Side-chain substitutions in a minibinder against the protease Prp

The site on the ribosomal processing cysteine protease Prp from Thermanaerovibrio poses a problem of mixed chemistry. Nonpolar side chains lie among polar and charged ones, so a binder must cover the former without leaving the latter buried and unpaired. All structures and outcomes here are computed, and none is a laboratory measurement.

Target sequence: MTRVTFFFKGGLIVGFEAVGHSGAAARGEDVVCAAVSTLLQALELGMIQVVGVKNPDFQVDPRKPLRRMVWGQLEGEGWRVLVETVRLSLKSLASSYPKYIVVSEVERNDLSF

Starting binder sequence: GRRERRRLVRSLSLVLTILMFSGDYDDDDAPVIEAVLQKSLRNPDEVPDDLVERAARIVARAQ

Modelled complex:
């Protein structure tokens, strides 16, 4: 199962973490893995190259596997549109494949910016 | 050219991300996967040619 967790601080989404293998079919047949990977990469690319976030905390561990980005508290609306679009898409995916992906939200007041 | 190289690196990065979450890769390649994904996100041009070639071999073996 892949767990995608969105981090909240001060009522705003400040980052995400995705952990774990989907557990679906072998390579080439794992539509959940392909969909999650595409959506997360779009979110990361959008934050860095479209929104223009500078030096977000970005971590990759292929063995867990783990993918994590923390962009902190941002101003404006463009980043919110991006994050909400991806979050809603992931929730729709999780509704279709509840054994393979779960999407959660958690307050992370311990995160510093 | 440079545009074609950037597209290749982004394509490899997507497939490497899929392999990461599926677990369908050799454990010895984990450092290459990590390095390519870390560098390519900020700027595909920052991925050295040797890492691009190694990533291409990882993707080819998985196909």
């Amino acid at each position: 199962m892949t767990r995608v967790t969105f981090f909240f601080k001060g009522g705003l989404i400040v980052g995400f973490e995705a952990v774990g293998h989907s557990g679906a079919a072998a390579r080439g047949e794992d539509v959940v893995c392909a969909a999650v990977s595409t959506l997360l990469q779009a979110l990361e690319l959008g934050m860095i190259q479209v929104v223009g976030v500078k030096n977000p905390d970005f971590q990759v561990d292929p063995r867990k596997p783990l993918r994590r980005m923390v962009w902190g508290q941002l101003e404006g609306e463009g980043w919110r549109v991006l994050v909400e679009t991806v979050r809603l898409s992931l929730k729709s995916l999780a509704s279709s494949y509840p054994k393979y992906i779960v999407v959660s939200e958690v307050e992370r007041n311990d995160l510093s910016f | 050219g440079r545009r074609e190289r950037r597209r290749l690196v982004r394509s490899l990065s997507l497939v490497l991300t899929i392999l990461m979450f599926s677990g369908d890769y050799d454990d010895d390649d984990a450092p290459v996967i990590e390095a390519v994904l870390q560098k390519s996100l900020r700027n595909p041009d920052e991925v050295p040619d040797d890492l691009v070639e190694r990533a291409a071999r990882i993707v080819a073996r998985a196909q």

This 63-residue minibinder meets the target through its first two helices and the loop between them. Each round substitutes binder residues in the running best, initially the starting design.

In round 1, L14Y is predicted to be an affinity-neutral change and is not kept. Leu14, in the binder's first helix, packs against target Ser37, Thr38 and Gln41, whereas tyrosine retains only Gln41. A new contact between binder Met20 and target Leu66 may offset the loss.

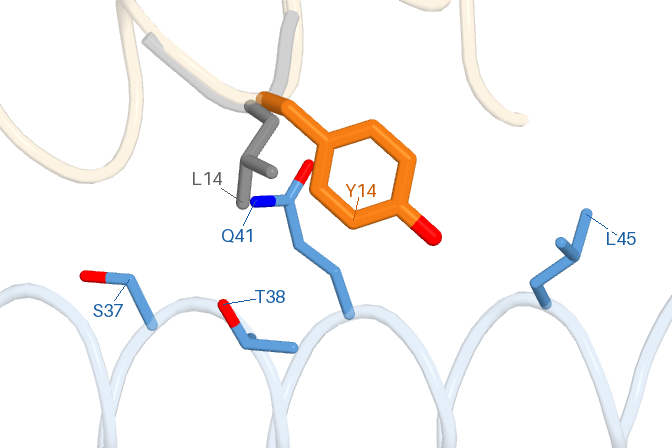
L14Y, with the old side chain in gray, the new one in orange, and target Ser37, Thr38, Gln41 and Leu45 in blue. Throughout, dashed lines are the polar contacts of just the one model drawn; the text goes by what most predictions agree on, which may be fewer bonds.

In round 2, T17S and F21Y together are expected to improve binding, and both are carried forward. Binder Ser17 trades threonine's packing for hydrogen bonds to target Ser37, keeping the bond to Arg67. Binder Tyr21 still packs on target Thr2, Ala18 and Pro65, and adds hydrogen bonds to the backbone of Ala18 and Arg67. Its hydroxyl plausibly satisfies polar groups that phenylalanine cannot, although neither substitution is tested alone.

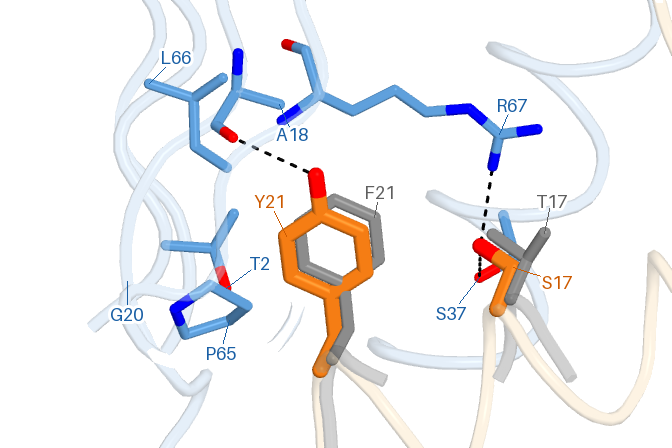
T17S and F21Y near target Thr2, Ala18, Ser37, Pro65 and Arg67.

In round 3, G23N does not alter the predicted association with the target and is set aside. Asparagine in the binder's loop rests against target His21, which glycine only grazes, but the backbone of binder Ser17 loses its bond to target Ser37.

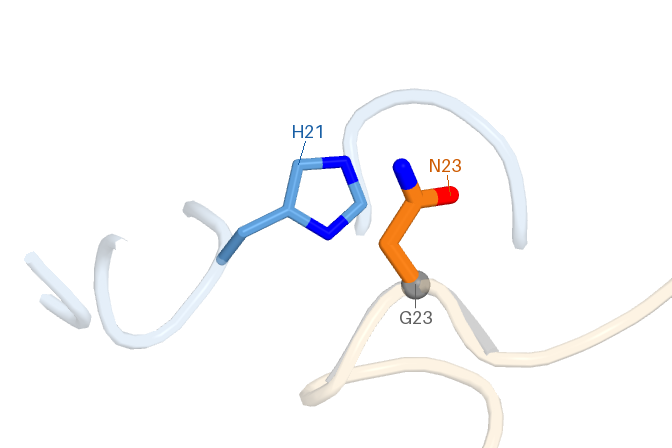
G23N beside target His21.

In round 4, the affinity of the Y25F and L41I variant is estimated to be higher than that of the running best, which it replaces. Binder Phe25 stays on target Pro62 without tyrosine's hydrogen bond. In the second helix, binder Ile41 keeps target Glu44 and Phe58, exchanges Ile48 and Met69 for Gln41 and Leu45, and bonds through its backbone to Gln49. Isoleucine's branching may suit this patch, but the credit cannot be divided.

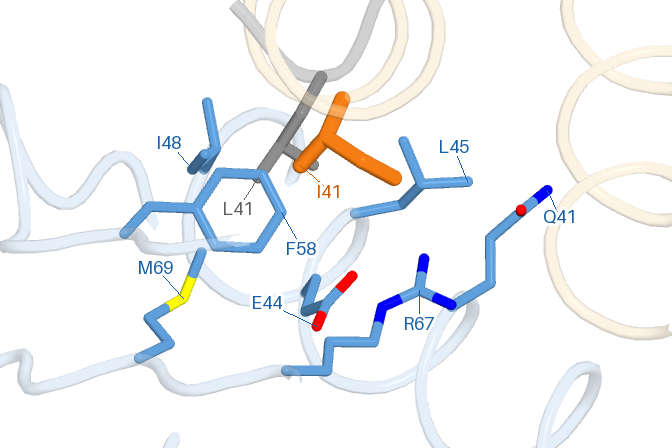
L41I among target Gln41, Glu44, Leu45, Ile48, Phe58 and Met69.

In round 5, L14F, A30G and I41V together are predicted to be strongly affinity-reducing and are discarded. Binder Phe14 leaves target Ser37, Gly30 largely loses alanine's packing on target Pro62 and Arg63, and Val41 reaches target Ile48 instead of Gln41 and Leu45. Any of these losses could contribute.

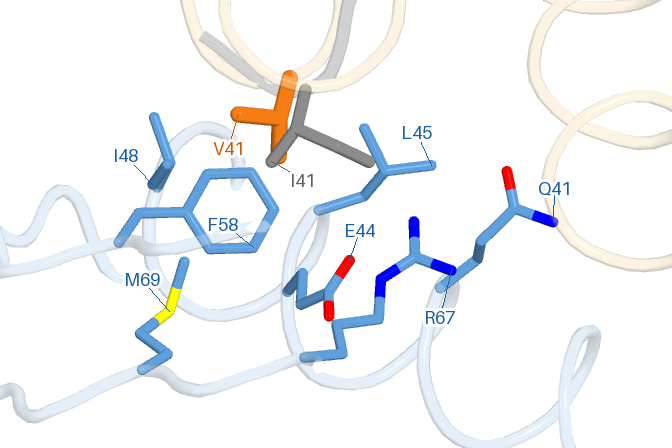
I41V among target Gln41, Glu44, Leu45, Ile48 and Phe58.

In round 6, R10W with S17A is expected to weaken binding, so the running best stands. In the first helix, binder Trp10 packs on target Leu45 and Gln49 but forfeits arginine's hydrogen bond to Gln49. Binder Ala17 has no hydroxyl to offer target Ser37 or Arg67, a plausible but unisolated cause.

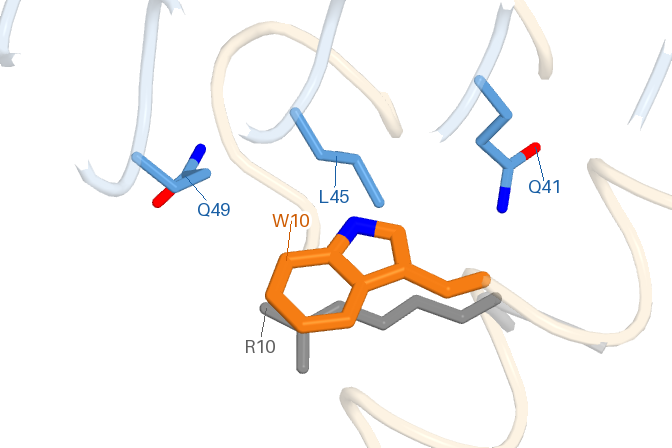
R10W beside target Gln41, Leu45 and Gln49.

In round 7, L14F alone weakens the predicted association and is dropped. The ring shifts from target Ser37 toward Gln41, and binder Ser17 loses its bond to Ser37, perhaps because the ring disturbs the local fit. Tyrosine was tolerated here in the starting design, so ring size is an incomplete explanation. The steeper fall in round 5 suggests an additional cost from A30G, I41V or both.

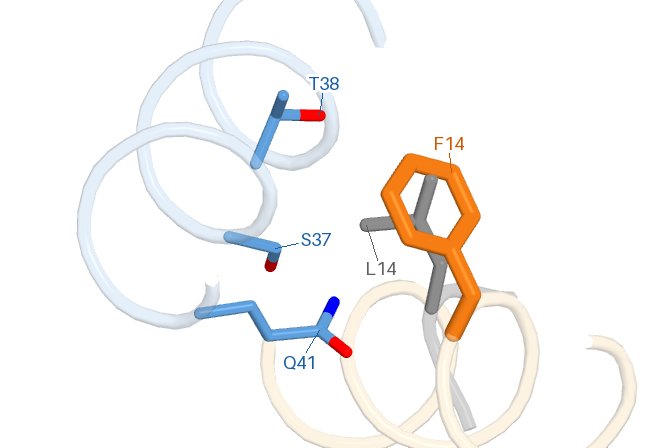
L14F beside target Ser37, Thr38 and Gln41.

In round 8, the affinity of the S17T and I33E variant is estimated to be far below that of the running best, and neither is kept. Binder Thr17 packs on target Ser37 and Arg67 and remains hydrogen-bonded. Binder Glu33, in the second helix, sets a charge against nonpolar target Pro62, while binder Asp27 loses a salt bridge to target Arg63. Stripping water from the new carboxylate may be costly, though threonine could share responsibility.

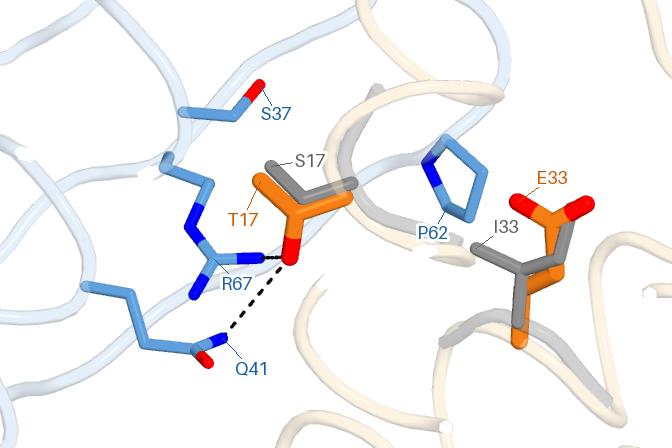
S17T and I33E near target Ser37, Gln41, Pro62 and Arg67.

In round 9, A30Y with E34Y is predicted to be a strongly affinity-reducing change and is rejected. The tyrosines cover the same target residues as their predecessors, Val60, Pro62 and Arg63. Backbone hydrogen bonds from binder Arg10, Glu-free helix neighbor Ile18 and Asp27 disappear, suggesting that the added bulk displaces the binder.

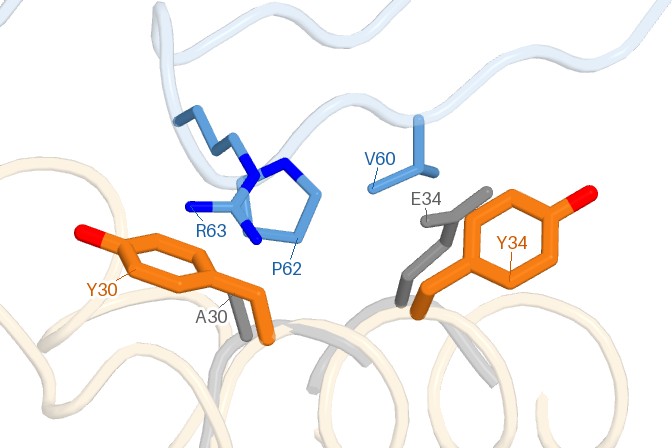
A30Y and E34Y beside target Val60, Pro62 and Arg63.

In round 10, L37G is expected to improve binding and enters the running best. Leucine in the binder's second helix packs on target Val60, whereas glycine only skims Phe58, Val60 and Arg67. Binder Ser13 gains a bond to target Gln41 and Met20 gains packing on target Arg67, although binder Ser17 loses its Arg67 bond. The contacts do not clearly explain the gain, which may reflect relief of crowding.

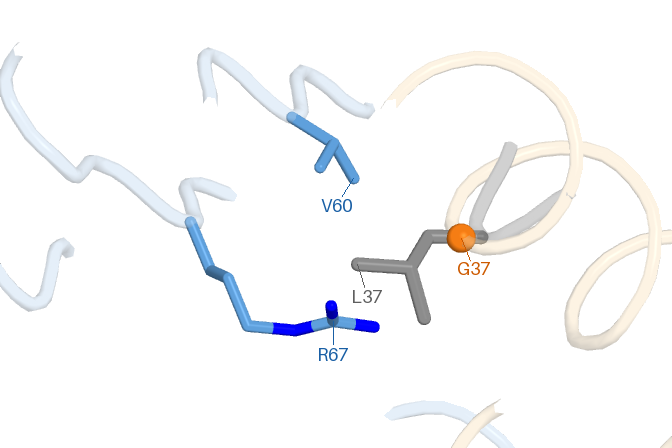
L37G beside target Val60 and Arg67.

In round 11, L14M, I41L and A62V together greatly weaken the predicted association and are not retained. Binder Met14 preserves leucine's contacts, and binder position 62 stays off the interface. Binder Leu41 gives up target Gln41, Leu45 and Gln49, while binder Asp27 loses its hold on target Arg63. These losses implicate position 41 without isolating it.

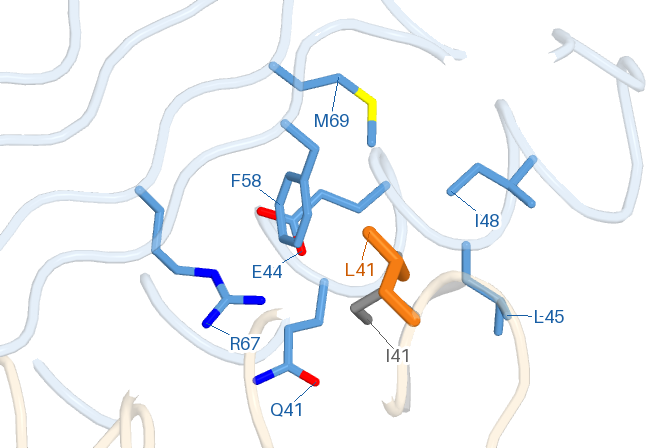
I41L among target Gln41, Glu44, Leu45, Ile48 and Phe58.

In round 12, the affinity of the L14F, S17F and A30E variant is estimated to be far lower, and the running best is unchanged. The complex cannot be modelled with confidence, so the new contacts are unknown. Two rings might crowd target Ser37, where leucine and serine previously sit.

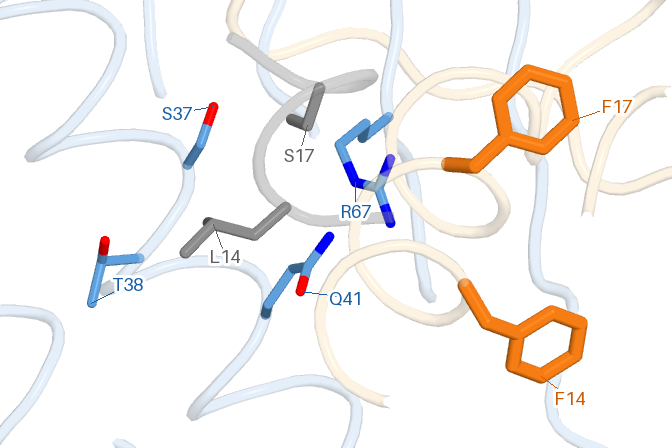
L14F and S17F, laid onto the earlier design's pose, near target Ser37, Thr38, Gln41 and Arg67.

In round 13, I41Y is predicted to be strongly affinity-reducing and is discarded. Tyrosine hydrogen-bonds to target Gln41 but loses Leu45 and Gln49, and neighboring binder Arg42 releases target Asn55 and Phe58. The ring apparently fits this patch less well than isoleucine.

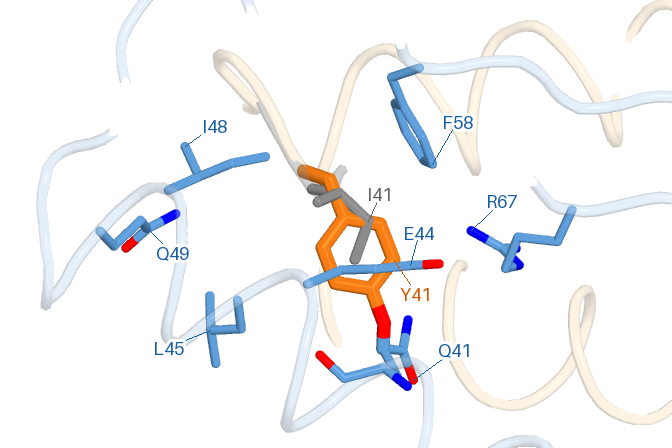
I41Y among target Gln41, Glu44, Leu45, Gln49 and Phe58.

In round 14, S22T, I41T and R61H together are expected to weaken binding, and none is kept. Binder Thr22 adds packing on target Cys33, and binder position 61 makes no lasting contact. Binder Thr41 bonds to target Glu44 but loses Gln41, Leu45 and Gln49, suggesting that the polar bond does not replace isoleucine's packing.

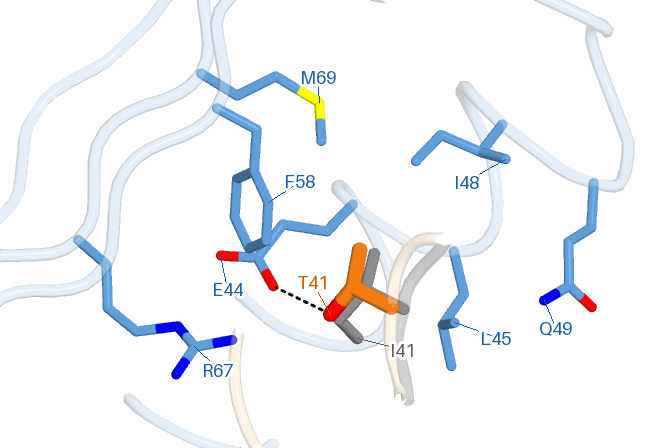
I41T among target Glu44, Leu45, Gln49 and Phe58.

In round 15, G37F with R42K greatly weakens the predicted association and is set aside. Binder Phe37 packs on target Phe58, Val60 and Arg67, filling the space that glycine leaves. Binder Lys42 loses arginine's bonds to target Asn55 and Pro56 and its packing on Phe58. Crowding at position 37 would agree with round 10, but the lysine may also contribute.

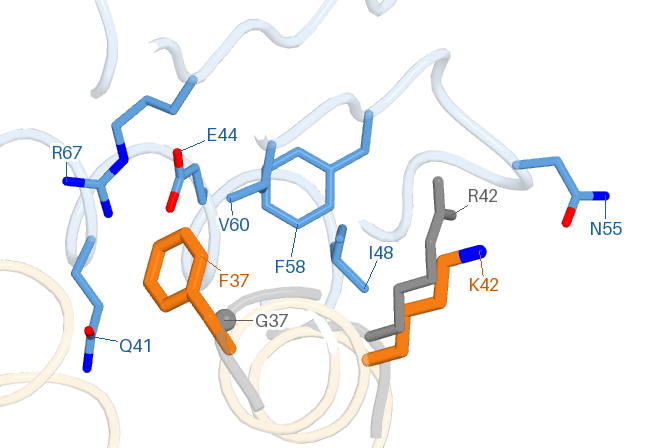
G37F and R42K near target Asn55, Phe58, Val60 and Arg67.

In round 16, the affinity of the R10L, I18E and R42K variant is estimated to be higher than that of the running best, and all are adopted. Binder Leu10 trades arginine's bond to target Gln49 for nonpolar packing on Leu45. Binder Glu18, in the first helix, keeps target Ala34 and Ser37 but loses Cys33, which does not explain a gain. Lys42 sheds the same contacts as before, making G37F the likelier liability in round 15.

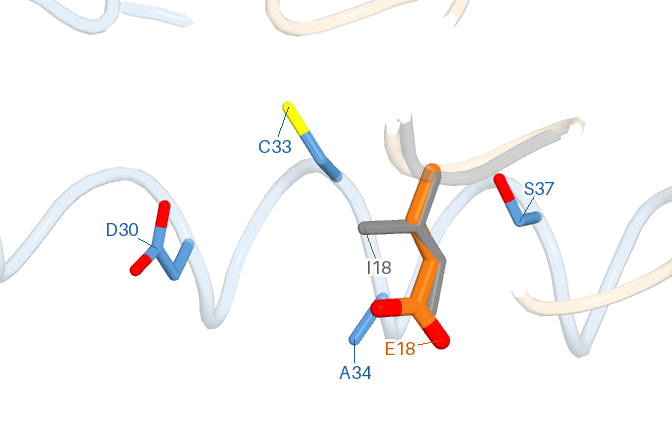
I18E near target Asp30, Cys33, Ala34 and Ser37.

This variant is the best overall, with a confidently modelled interface and much stronger predicted binding than the starting design. It carries R10L, T17S, I18E, F21Y, Y25F, L37G, L41I and R42K.

Final binder sequence: GRRERRRLVLSLSLVLSELMYSGDFDDDDAPVIEAVGQKSIKNPDEVPDDLVERAARIVARAQ

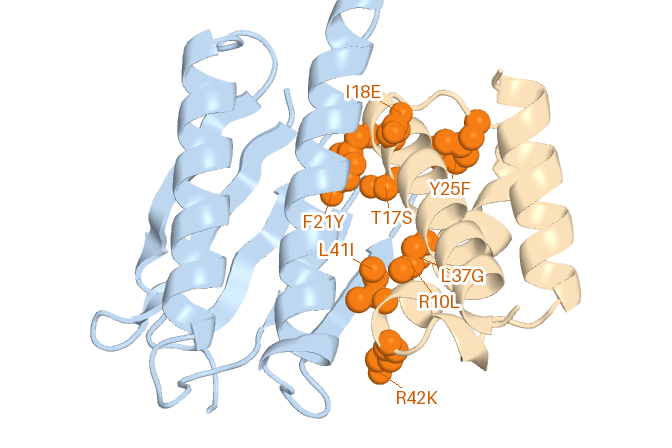
The final complex, with the target in pale blue, the binder in pale orange and the substituted side chains as orange spheres.

Although many substitutions are assessed only in combination, the predictions favor a consistent pattern. The binder's first helix offers leucine at position 10 to target Leu45, leucine at 14 to target Ser37, Thr38 and Gln41, and a small hydroxyl at 17 to target Ser37. Binder Tyr21 combines ring packing with hydrogen bonds to the target backbone at Ala18 and Arg67. Binder Met20, Phe25, Ala30 and Ile33 give target Pro62 nonpolar cover, and binder Asp27 pairs with target Arg63. The second helix does best with glycine at 37, facing target Val60, and isoleucine at 41, spanning target Leu45 and Phe58. The predictions disfavor phenylalanine at binder position 14 and tyrosine at 41, and less certainly rings at 17, 30, 34 or 37 and a charge at 33. Extra contacts alone do not ensure stronger predicted binding to this target.